# Varying a minibinder against Pseudonocardia arsenate reductase

The surface that this binder covers on arsenate reductase from Pseudonocardia consists mainly of a helix and nearby loops. It mixes charged side chains, including several arginines, with small nonpolar areas around a proline and a leucine. The binder is a helical protein of 65 residues.

Target sequence: MGSGCDDPYVDDVTIWHNPRCSKSRGALQLLTEAGVTPTVVRYLETPPTRVELEDVLRKLGTDDPRAIIRTGEKAYRERGLAEADRDTLLDALVEEPSLIERPIVQAGDRAVVGRPPEKVRELLD

Starting binder sequence: GKMTKKELKEIQEYIDKIFDILFAIRMIARKSKSPNSQKIEDIVEDITDILEYLNKRVEKELREQ

A model of the two together, with the target as the first chain:
Amino acid sequence: MGSGCDDPYVDDVTIWHNPRCSKSRGALQLLTEAGVTPTVVRYLETPPTRVELEDVLRKLGTDDPRAIIRTGEKAYRERGLAEADRDTLLDALVEEPSLIERPIVQAGDRAVVGRPPEKVRELLD
Amino acid sequence: GKMTKKELKEIQEYIDKIFDILFAIRMIARKSKSPNSQKIEDIVEDITDILEYLNKRVEKELREQ
């Protein structure tokens, strides 16, 4: 029986949050109800660095930036990103953070893209 | 005439803040043991729906810039 039974210990949780996105709000709600108070990063106001983007990919278990890109966005097609190499994709995410898929939730060495929001529960196990 | 891009972006910044406030109210109400908490949550959800509609309109106008 763990202390606080329904309050899992999850150190250093961060959410890349867009308040206008219902999935981002839903993920934040699930974390909050689980007793987690994540660091909320407004990535559209404080864009991630190249290093932070690469760290997220590592935590997701992939080296493909398309795992965190909104490929349906007009800017993705207009910038020719379907044919772009990895460096070009990462530069595009730094330059235009609206291309970043949201929410991204990180806990320790793990990350998920909260689509659907319930995926954040994987970080709470 | 149309609203400027600057005006629309400024509105978006306030929309973000309103979503944050509504979230805080929702979480207080969801933790409450008061009989009124469900009424507050219902009202917050109605406001959230209206705010989402406003946001969709602002986004549409920005795309048309």

Every structure and binding outcome described here is computed rather than measured. Each step makes one replacement in the template, meaning the best design so far, and compares the variant with it.

## Lysine in place of Arg26

Arg26, on the binder's first helix, only grazes the target's Gln29. With lysine here, predicted affinity is higher, and the variant becomes the template. Lys26 forms a hydrogen bond to Gln29, and the binder shifts on the target. Lysine keeps the positive charge on a shorter side chain, which may place its hydrogen-bond donor better for the glutamine's amide.

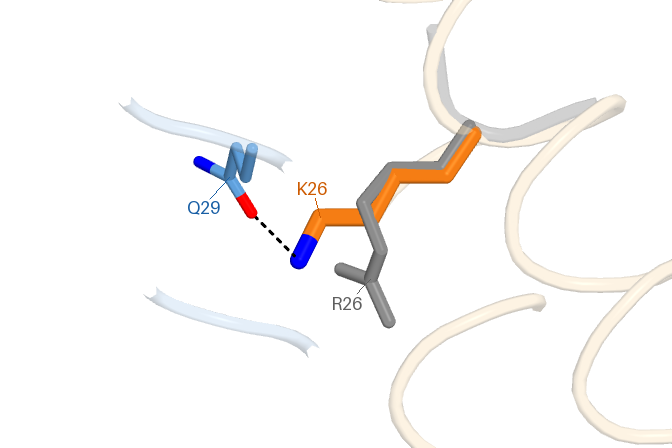
Lysine (orange) in place of Arg26 (gray), with the target's Gln29 (blue). Throughout, dashed lines are the polar contacts of just the one model drawn; only those that persist from model to model count as bonds in the text.

## Asparagine in place of Asp16

Asp16, on the first helix, rests against the target's Pro19 and Arg20 and forms a salt bridge with that arginine. It also lies near a like charge, the target's Glu45. The asparagine variant is far inferior by the score and is set aside.

Asn16 still touches Pro19 and Arg20, but a hydrogen bond takes the place of the salt bridge. Because the two side chains have almost the same shape, the comparison suggests that attraction to Arg20 outweighs any repulsion from Glu45.

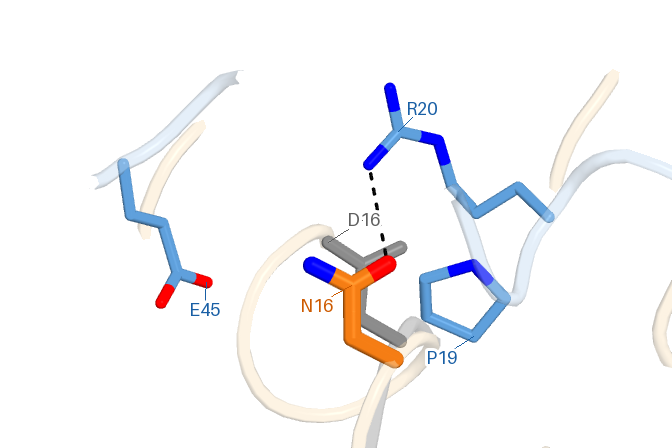
Asparagine in place of Asp16, with the target's Pro19, Arg20 and Glu45.

## Isoleucine in place of Phe19

The binder's Phe19, also on the first helix, nestles against the target's Pro19, Arg20 and Arg25. Isoleucine makes the design far less likely to bind, by the model, so phenylalanine stays. The variant has no reliable placement from which to read contacts. A flat ring can lie along proline and arginine side chains, a fit that a shorter, branched residue probably cannot reproduce.

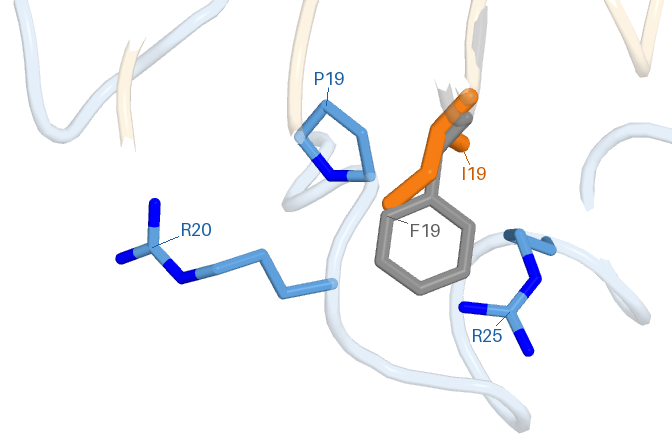
Isoleucine in place of Phe19, overlaid on the template's pose, with the target's Pro19, Arg20 and Arg25.

## Isoleucine in place of Arg30

Farther along the first helix, Arg30 touches the target's Gln29 and makes a salt bridge with its Glu33. Predicted affinity is far lower with isoleucine, and the template is unchanged. Where this variant would sit is uncertain. Isoleucine lacks both the reach and the charge to pair with glutamate, so this end of the interface may lose an anchor.

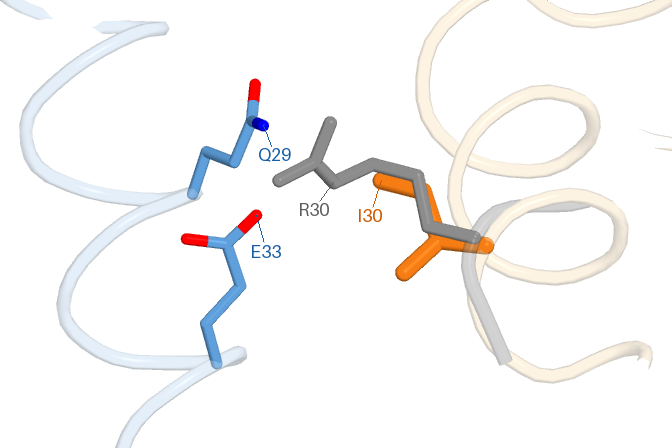
Isoleucine in place of Arg30, with the target's Gln29 and Glu33.

## Methionine in place of Gln12

Gln12, early in the first helix, lies against the target's Arg20. By the score, the methionine variant is inferior, and it is not kept. Met12 touches the same arginine, so the contacts do not explain the difference. A polar amide may simply suit this charged neighbor better.

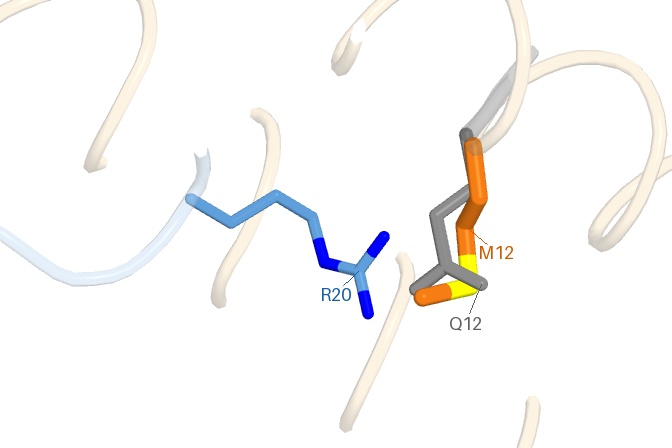
Methionine in place of Gln12, with the target's Arg20.

## Valine in place of Phe23

Phe23, on the binder's first helix, covers Leu28 and Gln29 of the target's helix. By the model, the valine variant is far less likely to bind, and the template keeps Phe23. No dependable binding position emerges. Valine is hydrophobic but probably too short to reach the leucine, and it is generally less favorable in helices.

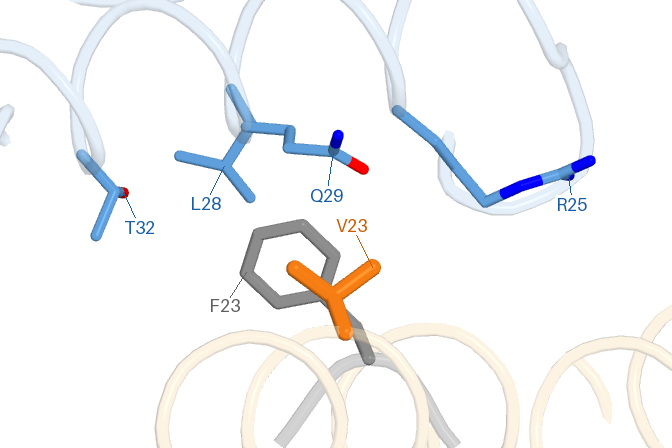
Valine in place of Phe23, with the target's Arg25, Leu28, Gln29 and Thr32.

## Leucine in place of Phe23

This step exchanges the same ring, lying over the target's Leu28 and Gln29, for leucine. Predicted affinity is lower, though the loss is smaller than with valine, and phenylalanine remains.

Leu23 reaches both target residues, but elsewhere the binder's Ile15 loses contact with the target's Arg20. The order of phenylalanine, then leucine, then valine suggests that this position rewards a large nonpolar surface.

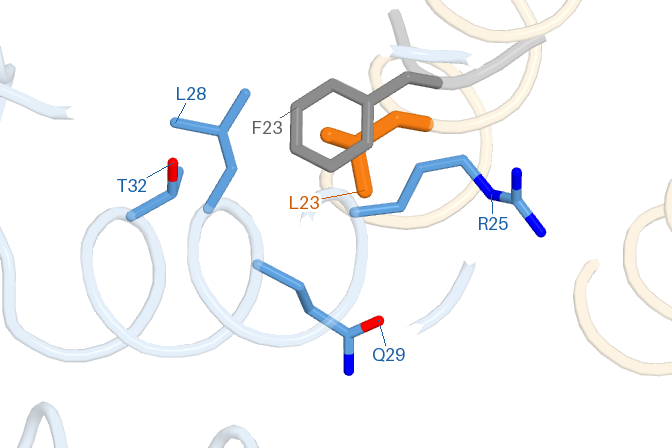
Leucine in place of Phe23, with the target's Arg25, Leu28, Gln29 and Thr32.

## Isoleucine in place of Gln12

The binder's Gln12, beside the target's Arg20, now becomes isoleucine. The variant is inferior by the score and is dropped. Ile12 preserves the contact, as methionine does, which hints that nonpolar packing alone does not supply what glutamine offers.

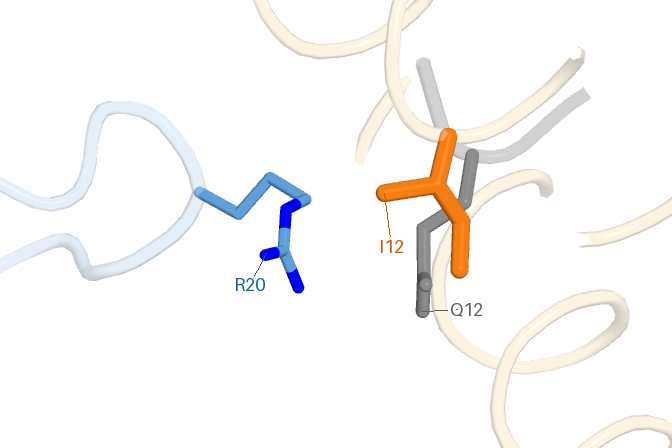
Isoleucine in place of Gln12, with the target's Arg20.

## Methionine in place of Asp42

Asp42 sits on the binder's second helix and has no consistent contact with the target. With methionine, the design is more likely to bind, by the model, so Met42 joins Lys26 in the template. It makes no lasting contact either, leaving the gain unexplained by the interface. Methionine favors helices more than aspartate does and might steady the binder's fold.

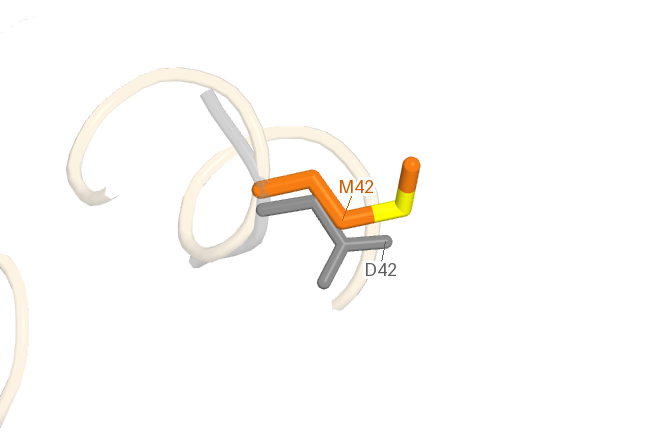
Methionine in place of Asp42, with no target residue close enough to be drawn.

## Lysine in place of Met27

Met27, on the first helix, leans on the target's Gln29 and Thr32. Lysine gives far lower predicted affinity and is not carried forward. The binder adopts a different pose, in which Lys27 has no regular partner on the target. Both side chains are long and flexible, so the likely problem is a charge at a spot suited to nonpolar packing.

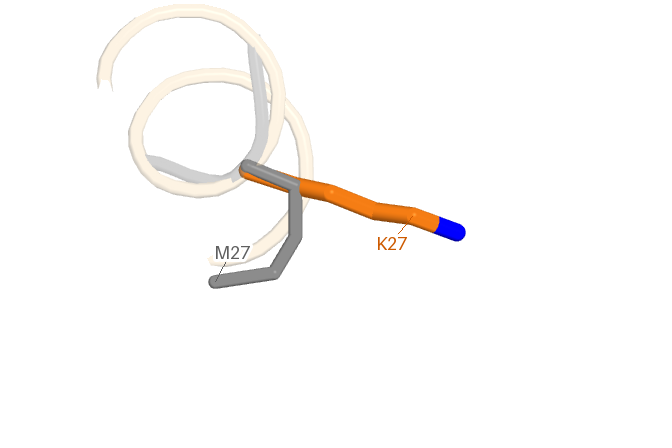
Lysine in place of Met27, with the template overlaid on the variant's pose and no target residue close enough to be drawn.

## Proline in place of Asp20

The binder's Asp20, within the first helix, touches the target's Pro19 and forms a salt bridge with its Arg42. This variant is far inferior by the score, so aspartate stays.

Pro20 still meets Pro19, and the binder's Phe23 gains contact with the target's Thr32, but the salt bridge is gone. Proline also lacks the backbone hydrogen-bond donor that a helix uses. Either effect could be responsible, and this step cannot separate them.

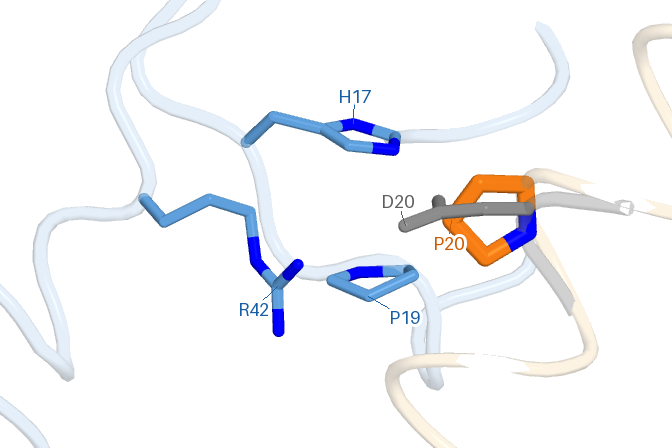
Proline in place of Asp20, with the target's His17, Pro19 and Arg42.

## Tyrosine in place of Gln12

In the current template, Gln12 just brushes the target's Arg20. Tyrosine leaves the design less likely to bind, by the model, and glutamine is retained.

Tyr12 both lies against Arg20 and hydrogen-bonds to it, while the binder's Met27 gains contact with the target's Glu33. These additions do not account for the outcome, a reminder that more contacts need not mean higher predicted affinity.

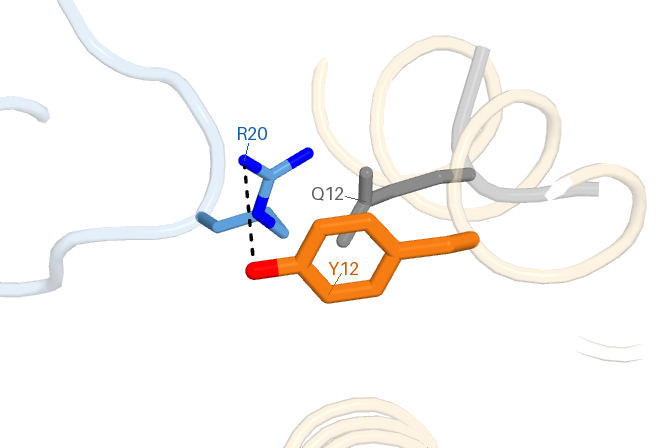
Tyrosine in place of Gln12, with the target's Arg20.

## Methionine in place of Asp46

Asp46 lies one turn from Met42 on the binder's second helix, without any persistent target contact. Predicted affinity is higher with methionine, and the template now carries Lys26, Met42 and Met46. The new side chain also lacks a stable partner on the target, so the benefit is presumably indirect, perhaps through a steadier helix or reduced negative charge.

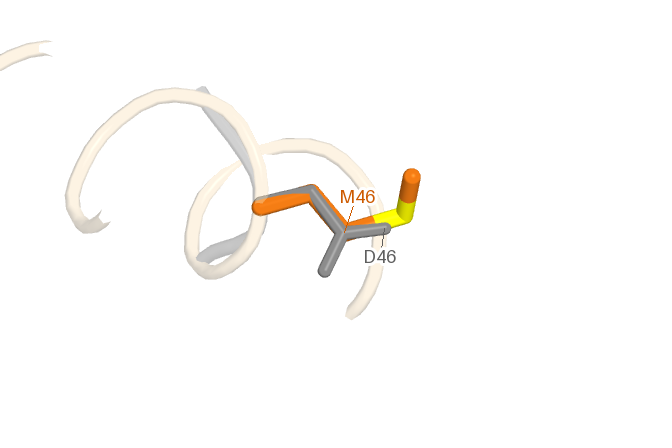
Methionine in place of Asp46, with no target residue close enough to be drawn.

## Glutamate in place of Phe19

The binder's Phe19 sits among the target's Pro19, Arg20 and Arg25. By the score, glutamate here is far inferior, and the template stands.

The binder docks differently, with Glu19 touching and hydrogen-bonding to the target's Ser22 and forming a salt bridge with its Lys23. Together with the isoleucine result, this suggests that the original site needs a broad ring, even though arginines border it.

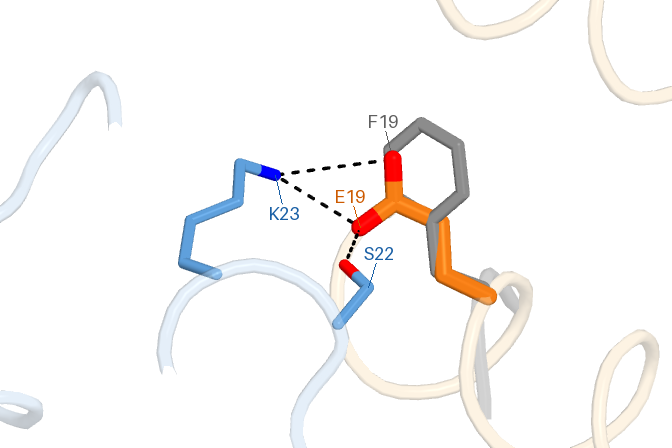
Glutamate in place of Phe19, with the template overlaid on the variant's pose and the target's Ser22 and Lys23 drawn.

## Leucine in place of Asp16

The binder's Asp16 contacts the target's Pro19 and pairs with the charge of its Arg20. With leucine, predicted affinity is far lower, and the replacement is discarded.

Leu16 touches only Pro19, and the binder's Gln12 and Ile15 also lose Arg20. New contacts join the binder's Asp20, Phe23 and Arg30 to the target's Pro19, Arg25 and Gln29, respectively, without compensating. The salt bridge may hold Arg20 where neighboring binder residues can reach it.

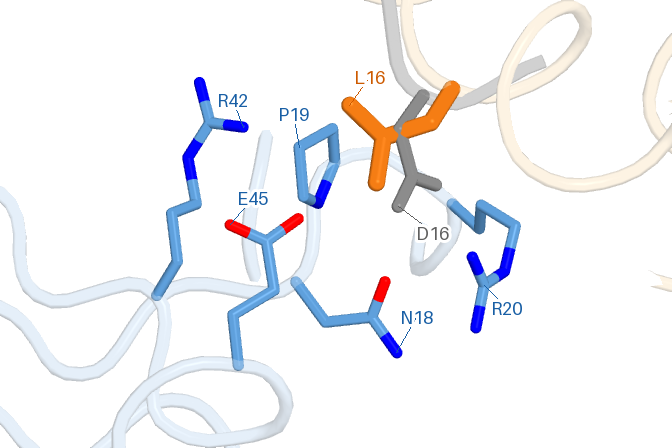
Leucine in place of Asp16, with the target's Asn18, Pro19, Arg20, Arg42 and Glu45.

## Tyrosine in place of Asp16

Here an aromatic side chain replaces the binder's Asp16, next to the target's Pro19 and Arg20. The variant is far less likely to bind, by the model, and aspartate is kept. The prediction settles on no trustworthy pose. Like asparagine and leucine, tyrosine removes the negative charge, the probable common cause, and its bulk may add crowding.

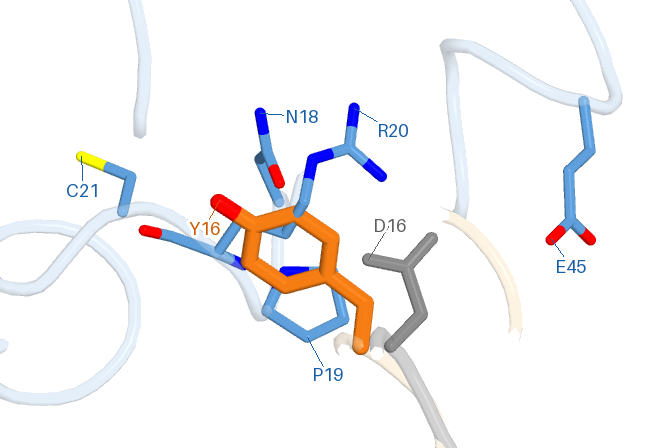
Tyrosine in place of Asp16, overlaid on the template's pose, with the target's Asn18, Pro19, Arg20, Cys21 and Glu45.

## The resulting design and the target's preferences

The best design has lysine in place of Arg26 and methionine in place of both Asp42 and Asp46. Its predicted affinity is far higher than that of the starting binder, and its interface is modelled with confidence.

Final binder sequence: GKMTKKELKEIQEYIDKIFDILFAIKMIARKSKSPNSQKIEMIVEMITDILEYLNKRVEKELREQ

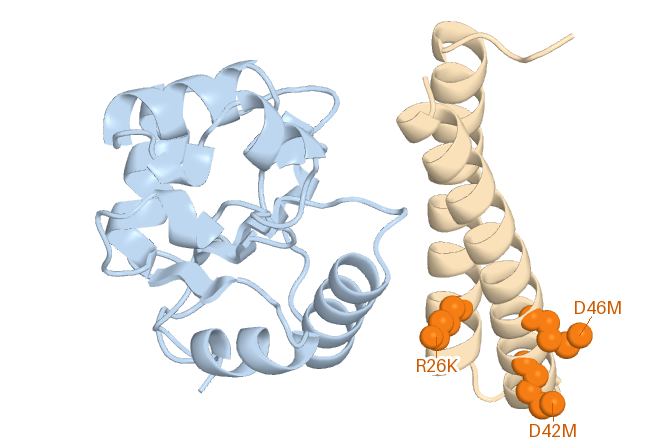
The whole final complex, with the target pale blue, the binder pale orange and the side chains that differ from the start as orange spheres.

The predictions favor an interface carried by the binder's first helix, with a nonpolar center. Phe19 supplies a ring against the target's Pro19, Arg20 and Arg25, Phe23 covers the target's Leu28 and Gln29, and uncharged Met27 meets the target's Gln29 and Thr32.

Around that center, they favor complementary polar groups: acidic Asp16 and Asp20 for the target's Arg20 and Arg42, basic Arg30 for its Glu33, and Lys26 as a hydrogen-bond donor to its Gln29. Glutamine is preferred among the residues tried at binder position 12. The binder's Ile15 and Asn55 also touch the target's Arg20, and the binder's Glu52 pairs with the target's Arg25, though no step tests these three. Away from the contacts, methionine is favored over aspartate at binder positions 42 and 46.

By the same predictions, a design should avoid shrinking either interface phenylalanine, putting charge into the nonpolar center, removing the flanking salt bridges or placing proline in the middle of the binding helix.